# Tuning an antibody Fv against a phage head closure protein

A histidine sits in a helical stretch of the phage head closure protein from Prevotellamassilia timonensis, offering a binder both hydrogen-bonding nitrogens and a flat ring. Aromatic residues lie near it, and neighbouring strands mix glutamates with aliphatic side chains.

Target: MRAGPMTIKLKLMQPVTTTNRYGEAHTSYKHVRTIWAEQVKMSGSRQEQVAEHFASYAALFRIRSAHPVREHWQVEQLGGYLYNVEAVEPNTRRGLLTLICSRANP

Starting Fv: VH: QVQLQESGAEVMKPGASVKISCKATGYTFTSKYFEWVKQRPGHGLEWIGEINAGKGKTYYNEKFKGKATFTADTSSNTAYMQLSSLTSEDSAVYYCARFVNGNSYWGQGTTLTVSS VL: DIELTQSPATLSVTPGDSVSLSCRASQSIIAILHWYQQKSHESPRLLIKYAKTLLSGIPSRFSGSGSGTDFTLSINSVETEDFGMYFCQQNLNGGLTFGGGTKLEIK

In silico complex, binder last:
């Protein structure tokens, strides 16, 4: 189901910390839901360079604010890459969040 | 853990060229980018540019095009920056850096002095 | 190109004071702004990423805020080891840009 300019799908992946029988903590990710999103296009000549910087931001996604995503979550773009959510910027006047993401496992 | 080791201090004459090295040890990153940064008193930190060591692709701050040239050797995890046609304005501390997994890793800095 | 303007250039304070350092971007960088500390004769050290996320091992007296064009680094109850230079840095577009820095010095 699409919501206007939101034409891509993201799987929201919640971090879950488990402890093995040796007491070691491991983080895994649980798929919570799949949502519609808009990938925000950045202007300028360096779009491809930004997409290649795995230690810096790699994508901006705009989503509806009702979705339960936070920093340290992952999002997986269907037909695209897996991303770490580095920051969540609200726009309360428009009911939207902007996700600032970096590539996971590049 | 992760360390970036730069080559030692250099004293050069105007018009010469110098090559500064930056070797990464302790861990092999999946990211291949090395960043280069210049620092002079009164000018703060200036980004010179970067090289993707695996692909050899370079990106230069416009201010440093023609001044700096990047190369890399992936087998030794070493990046290089050559500065050409040195002037007194090139006297500075030069850092290499890598930005990986939400962290920054910096070399110790290479002091370059250009004097007649 | 995106320019970062830091103010003030120098802050002279007594240990125990609380301070705020400003960084202003020439255009919106959303929250793609990072703060570094540099002590004399040392390499820069990343304190805060993405405007407000404190790196592991950084004391909780450091905090960051802001979005868009105006950003603040705050130090609650400055300690003697906090004196030095502070830089903001963006990497949204046009490569990396650093601010001119704020020197935090003992009064």
């Amino acid at each position: 189901m699409r919501a206007g300019p939101m034409t891509i799908k993201l799987k929201l992946m919640q971090p879950v910390t488990t402890t093995n029988r040796y007491g070691e903590a491991h983080t895994s990710y649980k798929h919570v839901r799949t949502i519609w999103a808009e990938q925000v296009k950045m202007s300028g000549s360096r779009q491809e360079q930004v997409a290649e910087h795995f230690a810096s931001y790699a994508a901006l996604f705009r989503i509806r604010s009702a979705h339960p995503v936070r920093e340290h979550w992952q999002v997986e773009q269907l037909g695209g890459y897996l991303y770490n959510v580095e920051a969540v910027e609200p726009n309360t006047r428009r009911g939207l969040l902007t996700l600032i993401c970096s590539r996971a496992n590049p | 853990q992760v360390q970036l080791q730069e080559s030692g201090a250099e004293v050069m004459k105007p018009g010469a060229s110098v090559k500064i090295s930056c070797k990464a040890t302790g861990y092999t990153f999946t990211s291949k980018y090395f960043e280069w940064v210049k620092q002079r008193p009164g000018h703060g930190l200036e980004w010179i540019g970067e090289i993707n060591a695996g692909k050899g692709k370079t990106y230069y701050n416009e201010k440093f095009k023609g001044k700096a040239t990047f190369t890399a050797d992936t087998s030794s995890n070493t990046a290089y920056m050559q500065l050409s046609s040195l002037t007194s304005e090139d006297s500075a501390v030069y850092y290499c850096a890598r930005f990986v997994n939400g962290n920054s890793y910096w070399g110790q800095g290479t002091t370059l002095t250009v004097s007649s | 190109d995106i320019e970062l303007t830091q103010s003030p250039a120098t802050l002279s304070v007594t240990p125990g004071d609380s301070v705020s350092l400003s960084c202003r971007a020439s255009q919106s960088i959303i929250a793609i702004l990072h703060w570094y500390q540099q002590k004399s004769h040392e390499s820069p050290r990343l304190l805060i990423k993405y405007a407000k996320t404190l790196l592991s091992g950084i004391p909780s007296r450091f905090s960051g805020s802001g979005s868009g064009t105006d950003f603040t680094l705050s130090i609650n109850s400055v300690e003697t080891e906090d004196f030095g230079m502070y830089f903001c840095q963006q990497n949204l577009n046009g490569g990396l840009t650093f601010g001119g820095g704020t020197k935090l010095e003992i009064k």

HC and LC mark the binder's heavy and light chains, each numbered sequentially rather than by an antibody scheme. At the start, the HC meets that histidine, target H53, while the LC covers target Y57 and the strands around target E86 and I100. All structures and binding effects here come from computer modelling, not measurement. Each mutant is compared with the incumbent, the best design so far.

## HC E50F and LC G94Y

HC E50, in CDR-H2, hydrogen-bonds to target H53, while LC G94, in CDR-L3, only grazes target R46. Both become aromatic. Predicted binding is stronger, and this mutant becomes the incumbent.

HC F50 lies against target Q49, V50 and H53, and LC Y94 covers the target's S43 to S45 loop. The pose shifts, bringing HC E35 to target H53 and HC W47 to target F54. The rings probably bury more surface, though neither change can be credited alone.

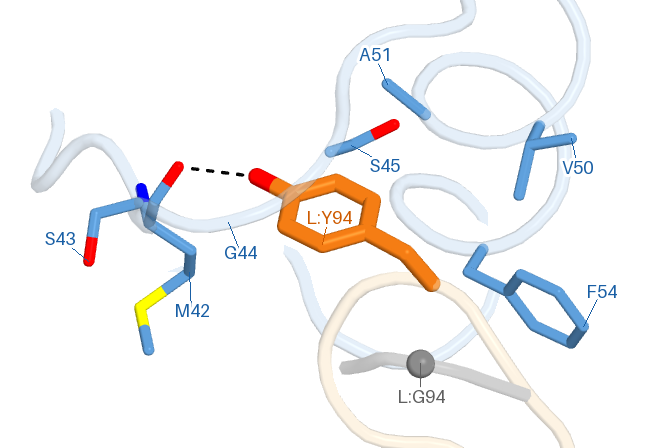
LC G94Y near target S43, G44 and S45, with the old residue gray, the new one orange and the target blue. Each close-up shows one of several predicted models, with close polar atoms joined by dashes; some don't hold up in repeat predictions, and the text doesn't count them.

## LC T53V

LC T53, in CDR-L2, brushes target H72 and E86, and valine swaps its hydroxyl for a methyl. Computed binding goes down, so threonine stays. LC V53 makes only marginal contact with target E86 and A87. A polar group may suit this acidic edge better, but such faint contacts explain little.

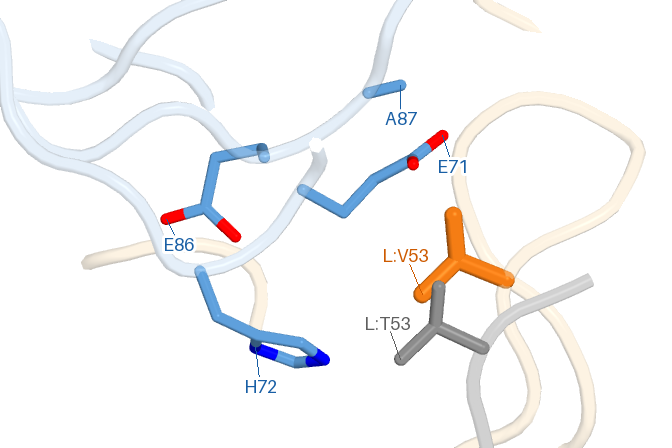
LC T53V beside target E71, H72, E86 and A87.

## LC Y50R

LC Y50, in CDR-L2, rests on target E86 and I100 and hydrogen-bonds to the backbone of target Y57. With arginine there, the mutant underperforms badly in silico and is dropped. The model cannot place it reliably, leaving no new contacts to read. A positive charge near a glutamate looks attractive, but apparently cannot replace the ring's fit.

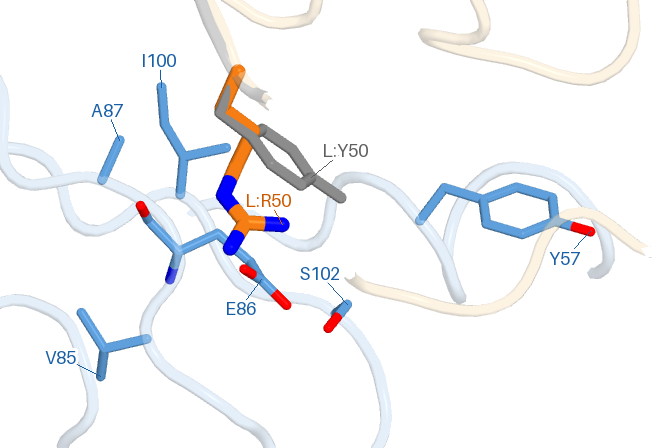
LC Y50R laid onto the incumbent's pose, near target Y57, E86 and I100.

## HC F50L and LC Y50K

Leucine replaces the HC ring that meets target Q49, V50 and H53, and lysine replaces the LC ring beside target Y57, E86 and I100. Predicted binding is far weaker, and the incumbent stands. No trustworthy arrangement of the complex emerges. Losing aromatic packing on both chains is a plausible cause, but the two costs cannot be separated.

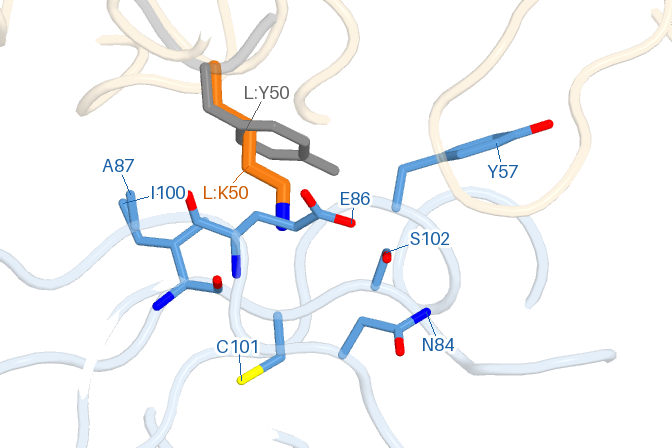
LC Y50K superimposed on the incumbent's pose, with target Y57, E86 and I100.

## HC Y33P and HC E35W

Both of these CDR-H1 residues lean on target H53, and HC E35 also hydrogen-bonds to target H53 and Y57. The mutant with proline and tryptophan underperforms in silico and is set aside.

HC P33 still meets target H53, but HC W35 lies against target F54. As the pose shifts, the LC gains contacts, while HC Y59 leaves target Q47 and V50 and the HC F99 backbone loses its bond to target Y57. The lost hydrogen bonds may outweigh the new packing, although proline could also distort the loop.

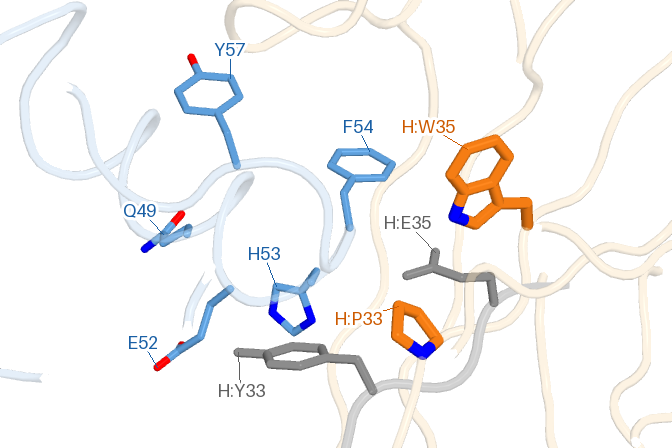
HC Y33P and HC E35W around target E52, H53, F54 and Y57.

## LC G95P

LC G95, in CDR-L3, just reaches target F54, and proline would restrict its backbone. Computed binding is essentially unchanged, so glycine remains. LC P95 has no consistent target contact. In the shifted pose, LC gains at target Y57 and E89 seem to offset HC losses at target H53 and F54.

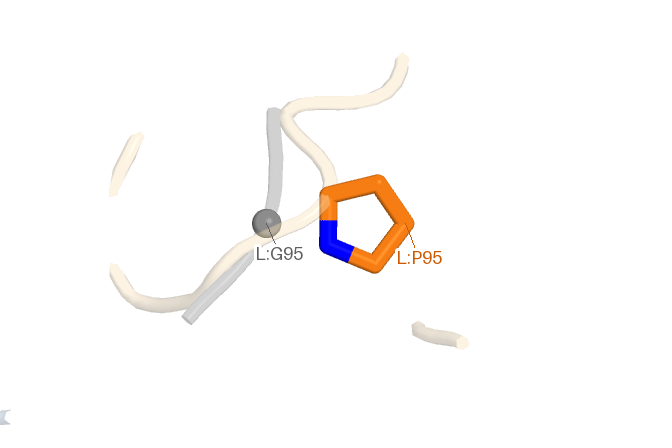
LC G95P, with the old binder laid onto the new pose and no target residue close enough to draw.

## LC Y50L

Leucine keeps hydrophobic character where LC Y50 meets target E86 and I100, but has no hydroxyl for the backbone of target Y57. Computed binding goes down sharply, and the change is discarded. The model finds no dependable pose, suggesting that hydrophobicity alone is insufficient here.

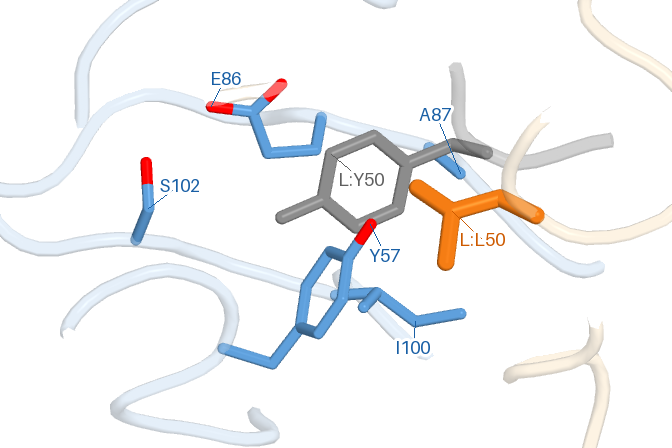
LC Y50L among target Y57, E86, A87 and I100.

## LC Y50K and LC L96I

Lysine again replaces the tyrosine next to target Y57, E86 and I100, while LC L96, which touches target F54, becomes isoleucine. The pair underperforms by a wide margin in silico, and neither change is kept. The binding mode is too uncertain to describe. Given the earlier single changes, losing the tyrosine is the likelier cause.

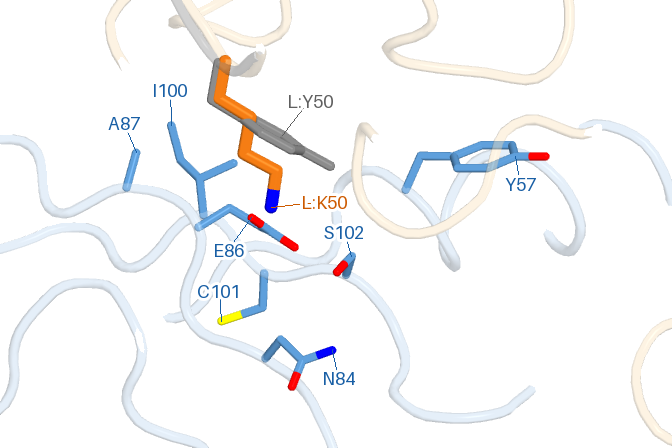
LC Y50K overlaid on the incumbent's pose, beside target Y57, N84, E86 and I100.

## LC Y50W and LC G95S

A larger aromatic takes the place of LC Y50 against target Y57, E86 and I100, and serine replaces LC G95 at the fringe of target F54. Predicted binding is much weaker, leaving the incumbent in place. The complex again cannot be modelled with confidence. Because proline is tolerated at LC position 95, suspicion falls on tryptophan, which is bulkier than tyrosine and lacks its hydroxyl.

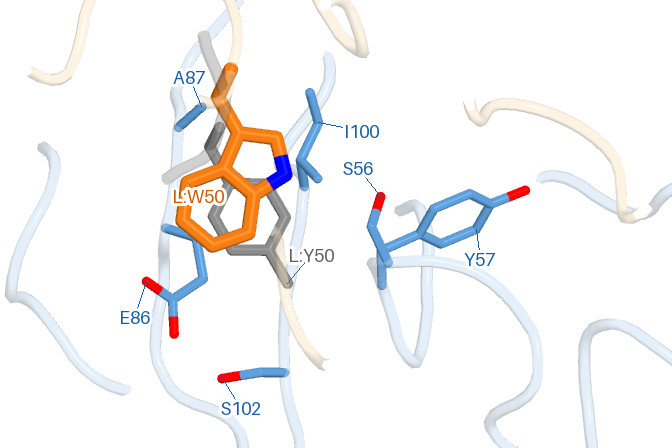
LC Y50W near target S56, Y57, E86 and I100.

## HC Y59F

HC Y59, in CDR-H2, sits against target Q47 and V50, and this change removes only its hydroxyl. Predicted binding holds about level, and tyrosine is retained. HC F59 keeps target V50 but not Q47. Elsewhere, LC I30 gains target E89 and LC Y94 loses its packing with target S43. The hydroxyl appears to contribute little.

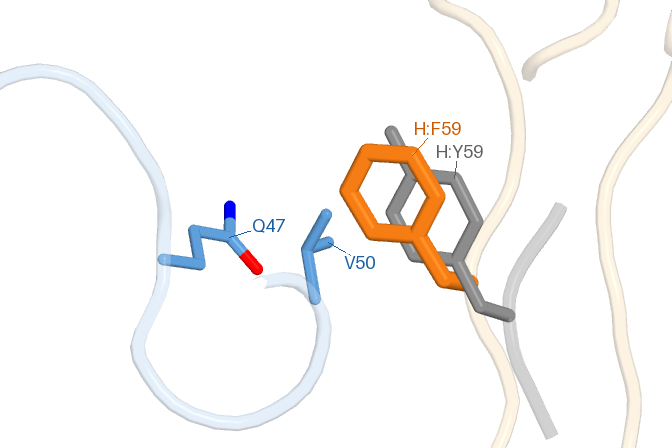
HC Y59F with target Q47 and V50.

## LC L92A

LC L92, in CDR-L3, presses against target M42, and alanine trims it to a methyl. This mutant outperforms the incumbent in silico and replaces it.

LC A92 scarcely reaches target M42, while LC I30 gains contact with target E89. That contact also appears in mutants that do not improve, so it is an incomplete explanation. Perhaps the smaller side chain relieves crowding.

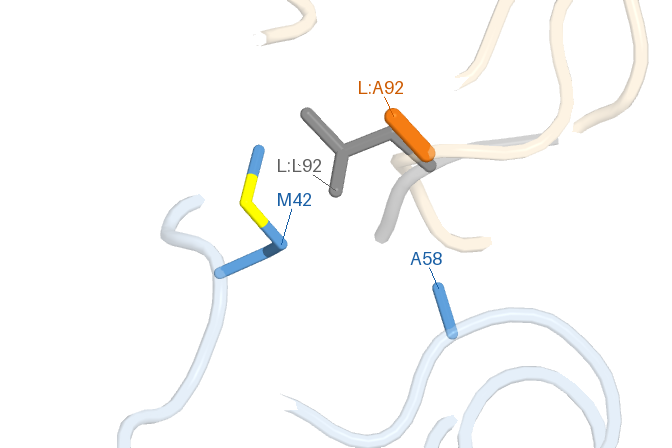
LC L92A beside target M42 and A58.

## LC A31Y and LC A92W

Two alanines become large aromatics: LC A31, in CDR-L1 against target E89, and LC A92, at the edge of target M42. Computed binding goes down steeply, so both alanines stay.

LC Y31 meets target E89 and I100, while LC W92 covers target M42 and bonds through its backbone to target R46. However, the pose moves, LC I30 loses target M42 and E89, and HC N101 loses its bond to the target N105 backbone. The added bulk probably makes local contacts at the expense of the overall fit.

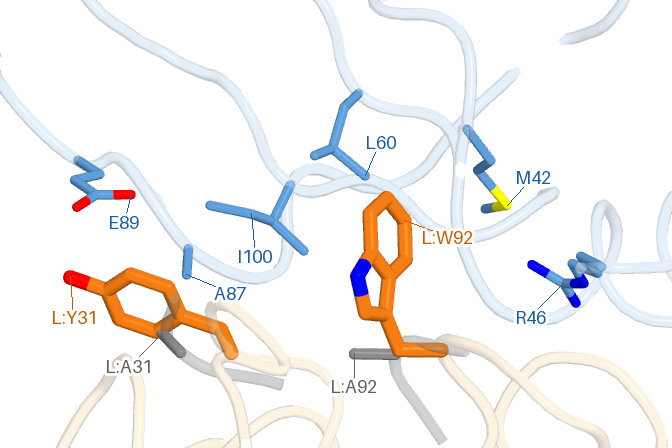
LC A31Y and LC A92W with target M42, R46, E89 and I100.

## LC S28A

LC S28, in CDR-L1, lightly touches target M42, and alanine removes its hydroxyl. Predicted binding is weaker, and serine is kept. LC A28 makes no lasting target contact. The contacts do not explain the loss, though serine might help shape the loop.

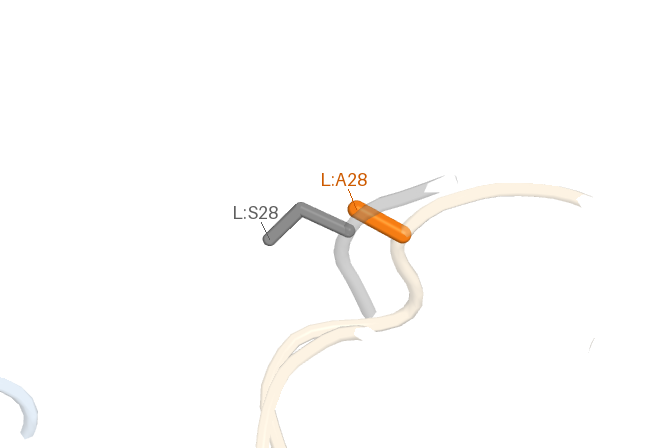
LC S28A, with no target residue near enough to draw.

## LC L96W

In the current incumbent, LC L96 of CDR-L3 only skims target F54. With tryptophan in its place, computed binding goes up, and the change is carried forward.

LC W96 itself has no persistent contact with the target. The gains are on the other chain, where HC F29 meets target N105 and HC N101 hydrogen-bonds to target N84. This part of CDR-L3 typically lies between the variable domains, so the larger ring may adjust how the HC is presented.

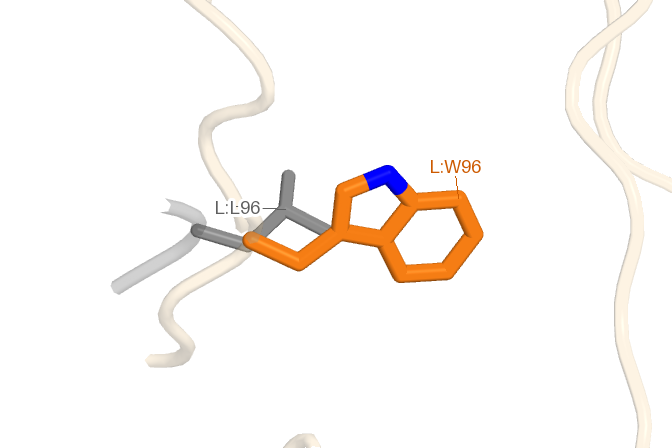
LC L96W, with no target residue within drawing range.

## HC E35D

HC E35 touches and hydrogen-bonds to target H53, and aspartate shortens it by a methylene. The two designs perform alike in silico, so glutamate stays. HC D35 preserves both interactions, suggesting that either carboxylate can reach the histidine.

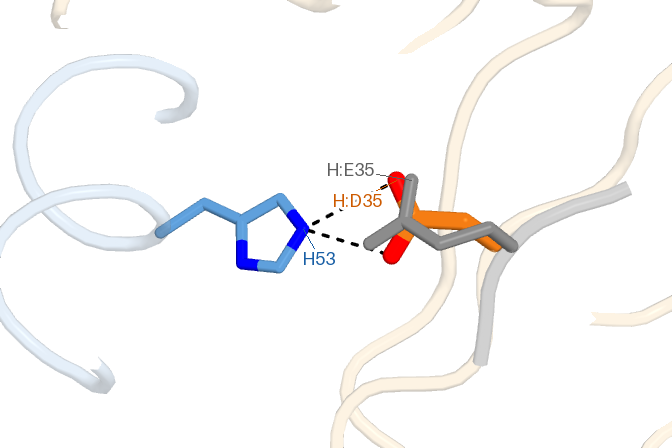
HC E35D next to target H53.

## HC F99L and LC I30V

HC F99, in CDR-H3, rests against target Y57, and LC I30, in CDR-L1, nestles among target M42, L60 and I100. With both made smaller, predicted binding is weaker, and neither change is adopted.

HC L99 still meets target Y57. LC V30 trades target L60 for E89, and HC F29 loses target N105. Less complete hydrophobic packing is a likely reason, though either change could be responsible.

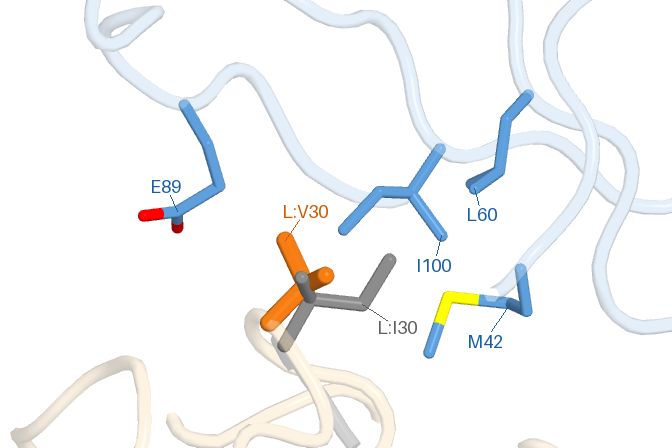
LC I30V among target M42, L60, E89 and I100.

## The resulting design

The best design carries HC E50F with LC L92A, G94Y and L96W. Its predicted binding is far stronger than that of the starting Fv, and its interface is modelled with confidence.

Final Fv: VH: QVQLQESGAEVMKPGASVKISCKATGYTFTSKYFEWVKQRPGHGLEWIGFINAGKGKTYYNEKFKGKATFTADTSSNTAYMQLSSLTSEDSAVYYCARFVNGNSYWGQGTTLTVSS VL: DIELTQSPATLSVTPGDSVSLSCRASQSIIAILHWYQQKSHESPRLLIKYAKTLLSGIPSRFSGSGSGTDFTLSINSVETEDFGMYFCQQNANYGWTFGGGTKLEIK

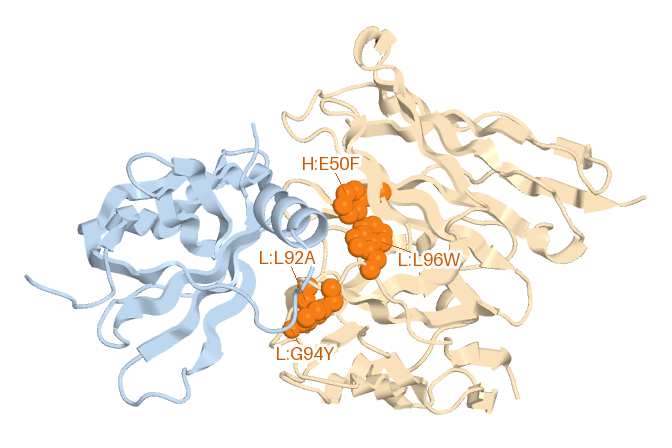
The whole final complex, with the target pale blue, the binder pale orange and side chains that differ from the start as orange spheres.

## What this target wants from a binder

Most clearly, the predictions favor tyrosine at LC position 50, against target E86 and I100. Arginine or leucine alone is very costly there, as are the paired changes that include lysine or tryptophan. Around it, the model places LC K49 and K52 in salt bridges with target E86 and E71, and LC I30 on the hydrophobic patch of target M42, L60 and I100.

Along the target helix, the predictions favor a ring at HC position 50 and a carboxylate of either length at HC position 35, both meeting target H53. HC F99 lies against target Y57, and either tyrosine or phenylalanine serves at HC position 59. In CDR-L3, the favored combination is a small LC A92 near target M42, an aromatic LC Y94 on the adjoining target loop (introduced only together with HC F50), and a bulky LC W96 that seems to act indirectly.

The predictions argue against enlarging LC positions 31 and 92 together, shrinking HC F99 and LC I30 together, or pairing HC P33 with HC W35. They also favor keeping the hydroxyls of LC S28 and T53, even though both residues hardly reach the target.